Designing a minibinder against a Kocuria 4'-phosphopantetheinyl transferase

This site on a Kocuria 4'-phosphopantetheinyl transferase superfamily protein consists largely of β-strands rich in valine, leucine and isoleucine, with a few charged residues nearby. Covering it poses two chemical problems: backbone groups that lose water need new hydrogen-bond partners, and the nonpolar side chains between them need a close fit.

Target sequence: MGAVGVVALCAEGQVGIDIEAAGSAAFVGFDDVALHPAEHCTTDEERTRLWVRKEAILKAHGTGLVTDPRELRLDDDGTVLEGPPATVIDLDMGPGWTCAVAVTPPGPIKTVLV

Starting binder, 67 residues: MIRLRGRTWELEIDLERERVSLNGEVLDRTPARVRFTRRRRGRRRRFAPAAKVPDVPPGTVRVYKIE

The predicted pose of the binder on its target:
Amino acid sequence: MGAVGVVALCAEGQVGIDIEAAGSAAFVGFDDVALHPAEHCTTDEERTRLWVRKEAILKAHGTGLVTDPRELRLDDDGTVLEGPPATVIDLDMGPGWTCAVAVTPPGPIKTVLV
Amino acid sequence: MIRLRGRTWELEIDLERERVSLNGEVLDRTPARVRFTRRRRGRRRRFAPAAKVPDVPPGTVRVYKIE
């Protein structure tokens, strides 16, 4: 038995966070359910990074509506080009993990890993 | 059960039940979409809650890793 979690805490705004094992979001059919039509991924690691960023963003916005991840379009740095606005930052959680935290409204944030 | 504490708050995290409580009140957490990455062959379960608490400086997000 083993469990890995991350917890994001803030005083203001809305925050979401997500973590996955590296490469683990990829499966047959991933692109059809997760990618905006203008997004492309080549590797399982790219698919997982995009997924984790989108989950963090959707969790940060999640108080009103279920949003289809295909409506989000991100650039390579995680900037939201289309869809609900947010700032997303990748977090280094050690080998084998892909993690991101997002805040709404978008703006500068400082992350402190405890 | 994992507990995190500030001066005025306590967050309880039950990884097996995927439940988080702030000061004894269970936080509502609705998935935005269907999960695709659940695994059973010895892979670790993943849990990623977020909460608002008063002891975090403005503009800061505190992040805890729990293993």

The starting binder's fifth and sixth strands both hydrogen-bond to the target's N-terminal strand, and the sixth also pairs with its C-terminal strand. Each trial mutates the parent sequence, the best design so far. All structures and binding effects here are computed, and however plausible, none has been measured.

1. I13V/F47E/R62L. Binder I13 grazes target V7, F47 makes backbone hydrogen bonds with target V4 and V6, and R62 bonds to the backbone of target L9 while resting against V114. Our model estimates that the mutations diminish binding, so the parent sequence stays. No reliable pose emerges. Placing a charged glutamate against a nonpolar strand may be costly, but the three effects cannot be separated.

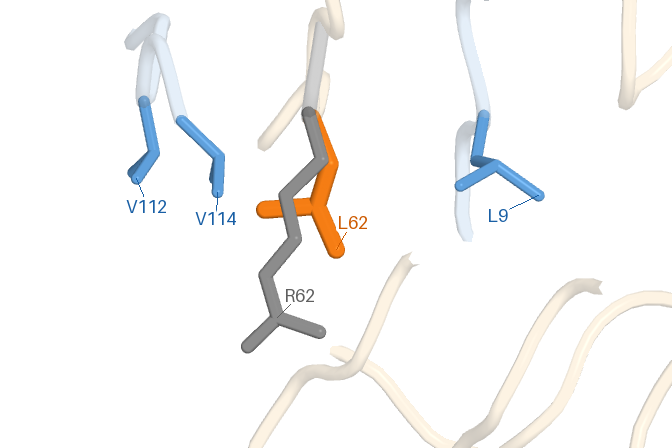
R62L beside target L9, V112 and V114, with the old side chain gray, the new one orange and target residues blue. Only one of the repeated predictions is pictured each time, with dashes for its possible hydrogen bonds; the text counts only contacts that most of the models share.

2. A50I/G59W/V63W. Binder A50 touches target A8 and V15, and G59 bonds to the backbone of target K110. Binder V63 sits against target I17, L91 and L113 and pairs with V112 and V114. For this variant, we'd expect binding to be much weaker than the parent sequence's, and it is dropped. The model cannot place it with confidence. All three side chains grow, which suggests crowding where the backbones must approach closely.

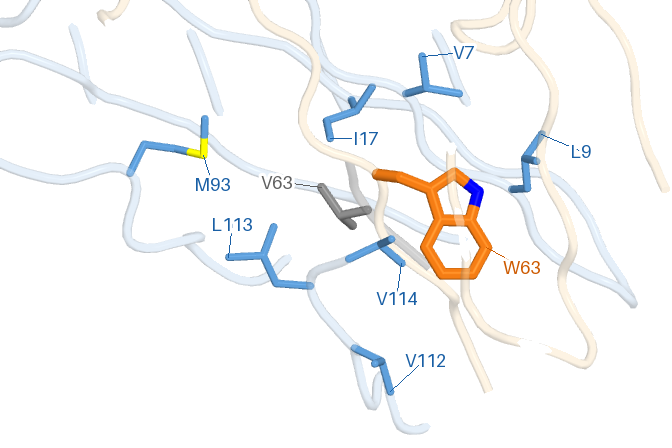
V63W with target I17, M93, V112, L113 and V114.

3. L11Q. Binder L11, on the second strand, only brushes target V7 and L9. Once L11Q is made, the binder is predicted to grip the target more loosely, so leucine stays. There is no dependable pose, and such light contacts hardly explain the loss. Leucine may support the binder's own fold, or a polar amide may sit poorly beside this greasy patch.

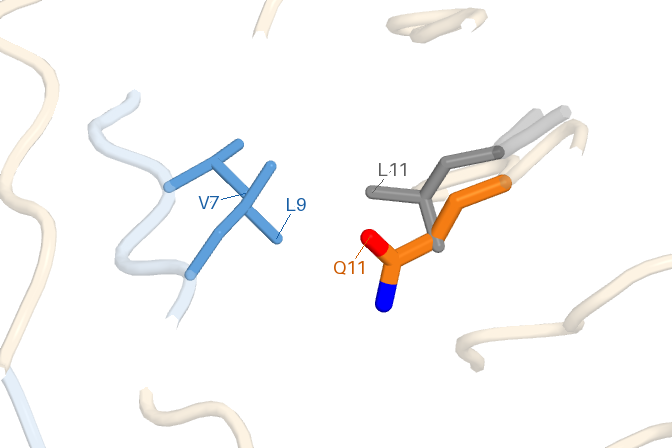
L11Q laid onto the parent sequence's pose, near target V7 and L9.

4. R62A. Binder R62 pairs with the backbone of target L9 and leans on V114. Predicted binding after R62A remains comparable, and the parent sequence is kept. Alanine preserves the backbone bond but loses the V114 contact, while binder R40 picks up target F27. The long, charged side chain seems dispensable here.

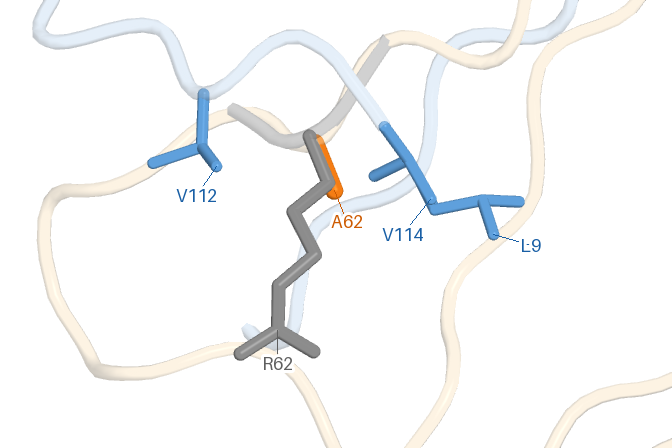
R62A with target L9, V112 and V114.

5. Y64W. Binder Y64 bonds to the backbone of target V7 and lays its ring against L9 and V114. The prediction marks Y64W as probably a worse binder, and it is not kept. No convincing complex is found. Tryptophan is also aromatic, but its larger ring system may not fit the space that tyrosine fills.

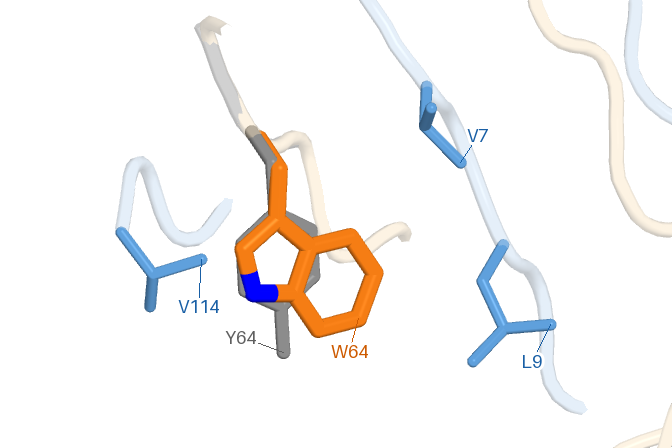
Y64W with target V7, L9 and V114.

6. A32N/A51I/R62A. Binder A32 has no lasting target contact, A51 pairs with the backbone of target A8 and C10, and R62 contacts target L9 and V114. Our model estimates that this combination boosts binding, and it becomes the parent sequence. I51 keeps both backbone bonds and adds packing on target V7 and L9, although binder L4 loses V7 and A50 loses A8. N32 makes no steady contact, and A62 keeps only its backbone bond. Since R62A alone is neutral, the likeliest contributor is isoleucine, which favors strands and covers nonpolar surface, though it is not tested alone.

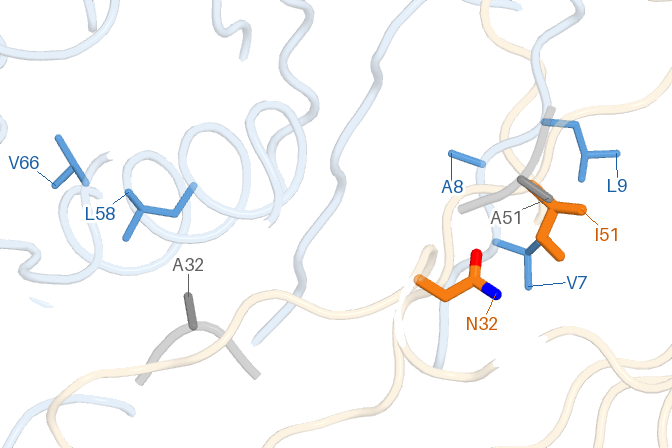
A51I and A32N with target V7, A8, L9, L58 and V66.

7. K52R/G59A/V61A. Binder K52 hydrogen-bonds to the backbone of target G13, and G59 to that of K110. Binder V61 pairs with target K110 and V112 and nestles against A8 and V15. We'd expect this variant to bind far more weakly than the parent sequence, which stays. Its pose is unresolved. Shortening V61 could leave a gap, and position 59 may need glycine's backbone freedom, which would also fit trial 2.

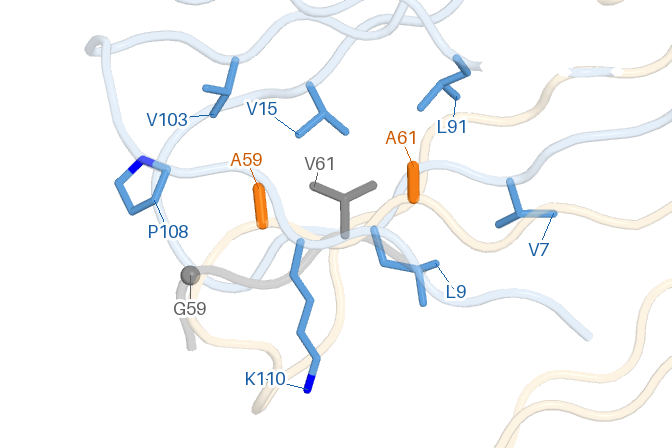
V61A and G59A with target V15, L91, V103, P108 and K110.

8. T37V/R38L/K52P. Binder T37 skims target P69, R38 has no steady partner, and K52 bonds to target G13. With these mutations, the binder is predicted to hold the target much more loosely, and they are discarded. The pose shifts: V37 pairs with target V6 and packs on I17 and I19, L38 grazes target A3 and V4, and P52 has no stable contact. Proline lacks a backbone NH and fits poorly within a strand, so it may disrupt the original pairing.

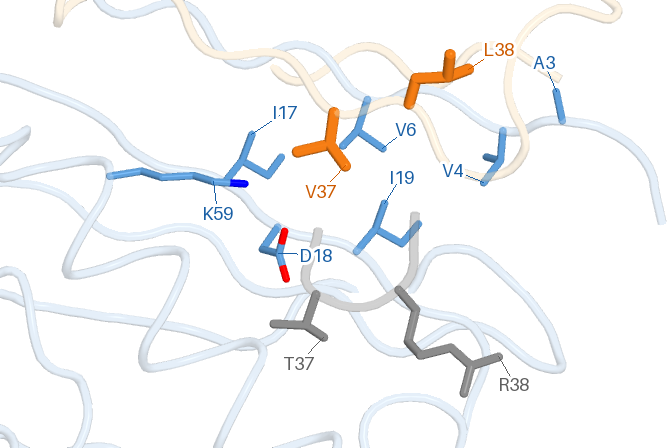
T37V and R38L, with the old binder laid onto the new pose, near target V4, V6, I17 and I19.

9. R38F/I66N/E67V. Binder R38 lacks a steady contact and E67 just reaches target A3. Binder I66 pairs with target G5 and packs against G5 and V7. Predicted binding deteriorates sharply, leaving the parent sequence in place. The model settles on no pose. I66N is a plausible cause, since it swaps a nonpolar strand former for a polar residue less suited to strands, but it is not isolated.

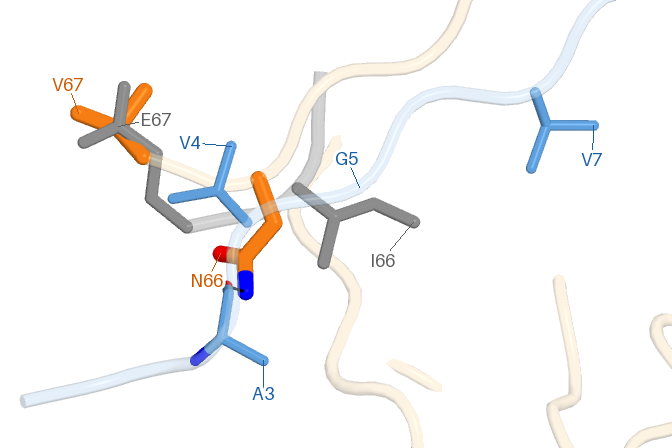
I66N and E67V with target A3, V4, G5 and V7.

10. R35K/R43M/R45V. Binder R35 has no consistent partner, R43 brushes target S24 and A25, and R45 forms a salt bridge with target E55 close to the like-charged K59. The variant is predicted to be a poorer binder and is set aside. K35 takes over the salt bridge, M43 grazes target G2, and V45 pairs with target V4. Binder R46 gains a salt bridge to target E20, but R46, I51 and I66 lose packing on target I19, L9 and V7, respectively. Those nonpolar losses may outweigh the gains.

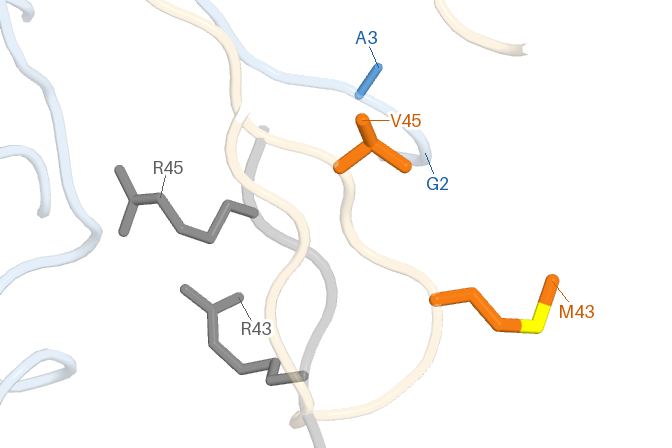
R45V and R43M, with the old binder laid onto the new pose, near target G2 and A3.

11. P49I. Binder P49, in the fifth strand, rests on target V7 and bonds to the backbone of A8. Our model estimates that P49I strengthens binding, and it enters the parent sequence. Isoleucine keeps both contacts and adds a backbone hydrogen bond to target V6. Binder R45 now pairs with target V4 and leaves E55 and K59, while binder L4 regains target V7. The likely reason is that isoleucine supplies the NH that proline lacks, filling a gap in the strand pairing.

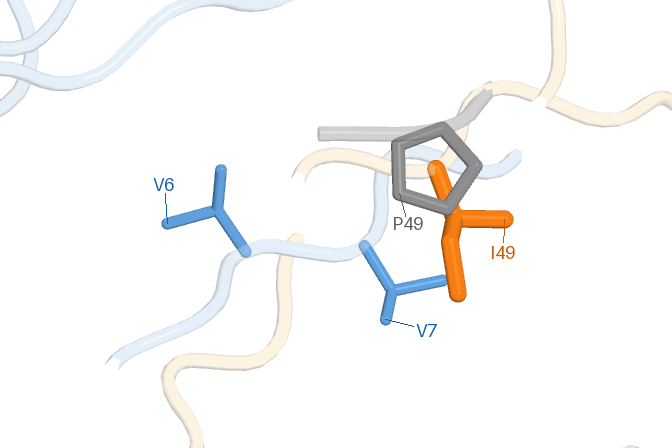
P49I with target V6 and V7.

12. L4M/Y64A/E67L. Binder L4 touches target V7, Y64 pairs with V7 and covers L9 and V114, and E67 lightly contacts target A3. We'd expect much weaker binding than the parent sequence's, so the variant is dropped. M4 still touches V7 and L67 reaches target V4, but A64 retains only its backbone bond. Losing the ring's cover over L9 and V114 is the most likely cost.

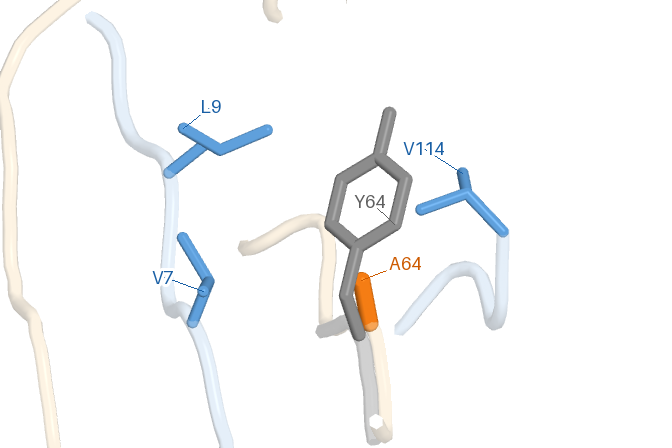
Y64A with target V7, L9 and V114.

13. R45Y/Y64I/K65W. Binder R45 pairs with target V4, Y64 lies over target L9 and V114, and K65 both packs on target M93 and bonds to its backbone. Once these mutations are made, the modelled grip loosens, and the parent sequence stands. Y45 adds a backbone bond to target G2. W65 spreads across target V4, V6, I19, M93 and W97 but gives up the M93 hydrogen bond. I64 keeps V114 and loses L9, while binder I49 and I51 lose packing on target V7 and L9. The tryptophan's broad contact apparently cannot offset these losses.

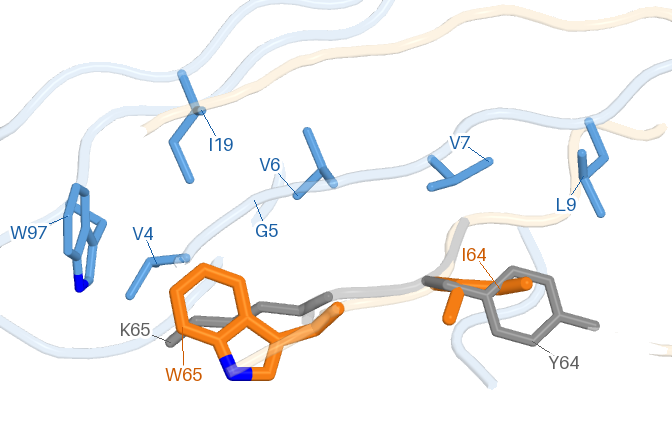
K65W and Y64I with target V4, V6, V7, L9, I19 and W97.

14. R39E/A50S/E67A. Binder R39 and E67 barely reach target M1 and A3, respectively, and A50 sits against target V15. Predicted binding deteriorates, and nothing is carried forward. S50 keeps the V15 contact and adds a hydrogen bond to its backbone, E39 has no steady partner, and A67 grazes target A3 and V4. Binder R44 and F47 lose packing on target V4 and A3. A hydroxyl in this nonpolar spot may not repay the cost of shedding water, but the contacts give no clear cause.

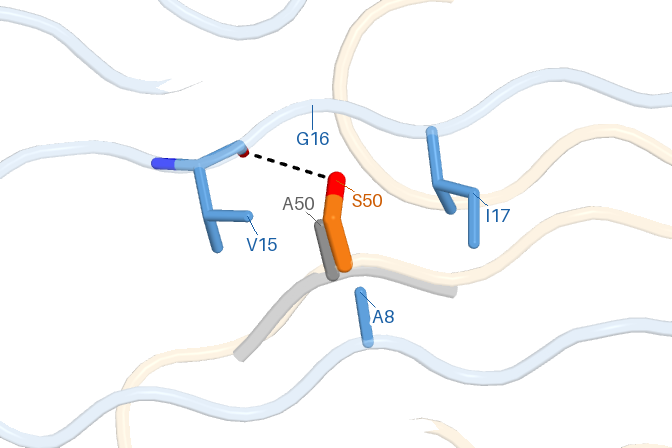
A50S with target A8, V15, G16 and I17.

15. A48S/K52R/D55E. Binder A48 packs against target I17, K52 skims the target from C10 to Q14, and D55 has no steady contact. This variant is predicted to be a better binder and becomes the parent sequence. S48 trades the I17 contact for a hydrogen bond to target K59, R52 settles against target E12, and binder E55 remains unengaged. Polar residues at 48 and 52 plausibly suit these charged neighbors, though no single mutation can be credited.

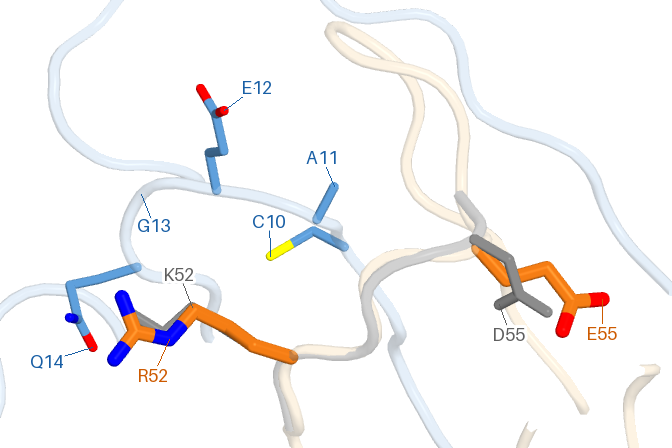
K52R and D55E with target C10, A11, E12, G13 and Q14.

16. F47Y/A50V/I51M. Binder F47 lies along target A3, V4 and G5, A50 touches target V15, and I51 packs on target L9. Our model estimates that the mutations leave binding essentially unchanged, so the parent sequence is retained. All three replacements keep the same packing partners, and the backbone bonds at 47 and 51 survive. These positions seem to tolerate conservative swaps that preserve a ring or a nonpolar side chain.

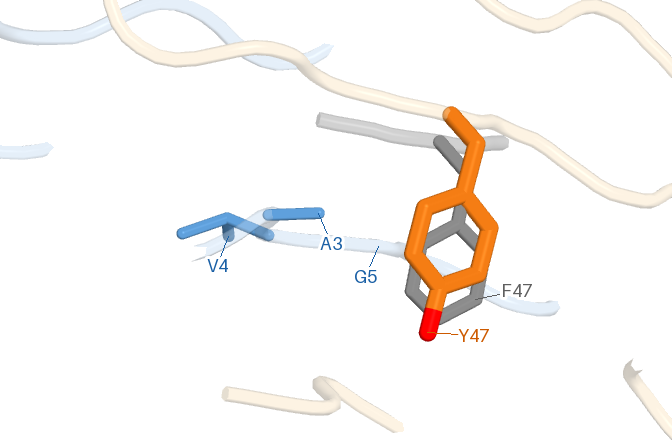
F47Y with target A3, V4 and G5.

17. W9V/I51G/A62I. Binder W9, I51 and A62 all pack on target L9. I51 also pairs with target A8 and C10, and A62 with L9. We'd expect binding to be far weaker than the parent sequence's, and the variant is discarded. The binder shifts, with V9 and G51 losing steady target contact and I62 keeping only the backbone bond. Stripping packing from around L9 and putting flexible glycine in a paired strand probably both contribute.

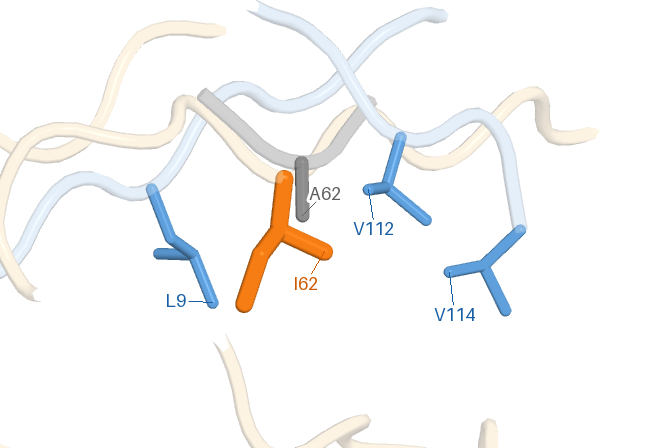
A62I with target L9, V112 and V114.

The best design overall comes from trial 15 and carries A32N/A48S/P49I/A51I/K52R/D55E/R62A. It is predicted to bind far better than the starting binder, with a confidently modelled interface.

Final binder: MIRLRGRTWELEIDLERERVSLNGEVLDRTPNRVRFTRRRRGRRRRFSIAIRVPEVPPGTVAVYKIE

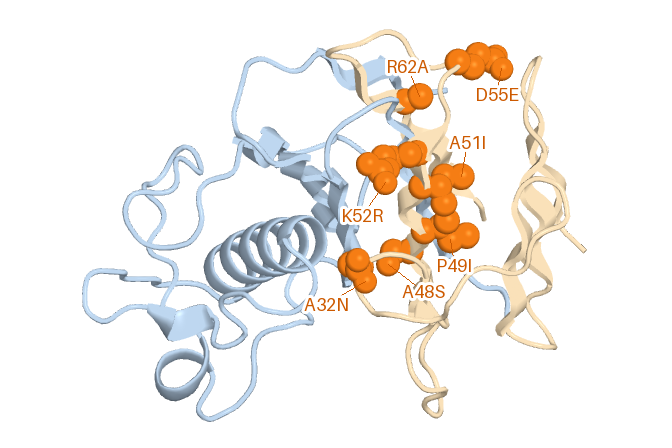
The final complex, with the target pale blue, the binder pale orange and side chains that differ from the start shown as orange spheres.

The predictions favor continuous backbone pairing above all. Binder positions 45, 47, 49, 51 and 53 run along target V4 to C10, while positions 59 to 66 pair with both that strand and target K110 to V114. Position 49 does better with isoleucine, which has a free NH, than with proline.

Over this pairing, the predictions favor fitted nonpolar side chains around target V7 and L9: isoleucine at binder 49, isoleucine or methionine at 51, leucine at 11 and tyrosine at 64, where both larger and smaller replacements appear in poorer designs. Position 47 accepts phenylalanine or tyrosine, 50 accepts alanine or valine, and alanine suffices at 62. Binder W9, G59, V61, V63 and I66 are worth keeping, although they are only changed in combination. Polar residues suit the rim, with binder S48 by target K59, R52 by E12 and R46 by E20.

The predictions argue against proline or glycine within the paired strands, tryptophan in the close-packed sixth strand, and charged or polar replacements at binder 11, 47 and 66. New contacts elsewhere do not appear to make up for uncovering target L9.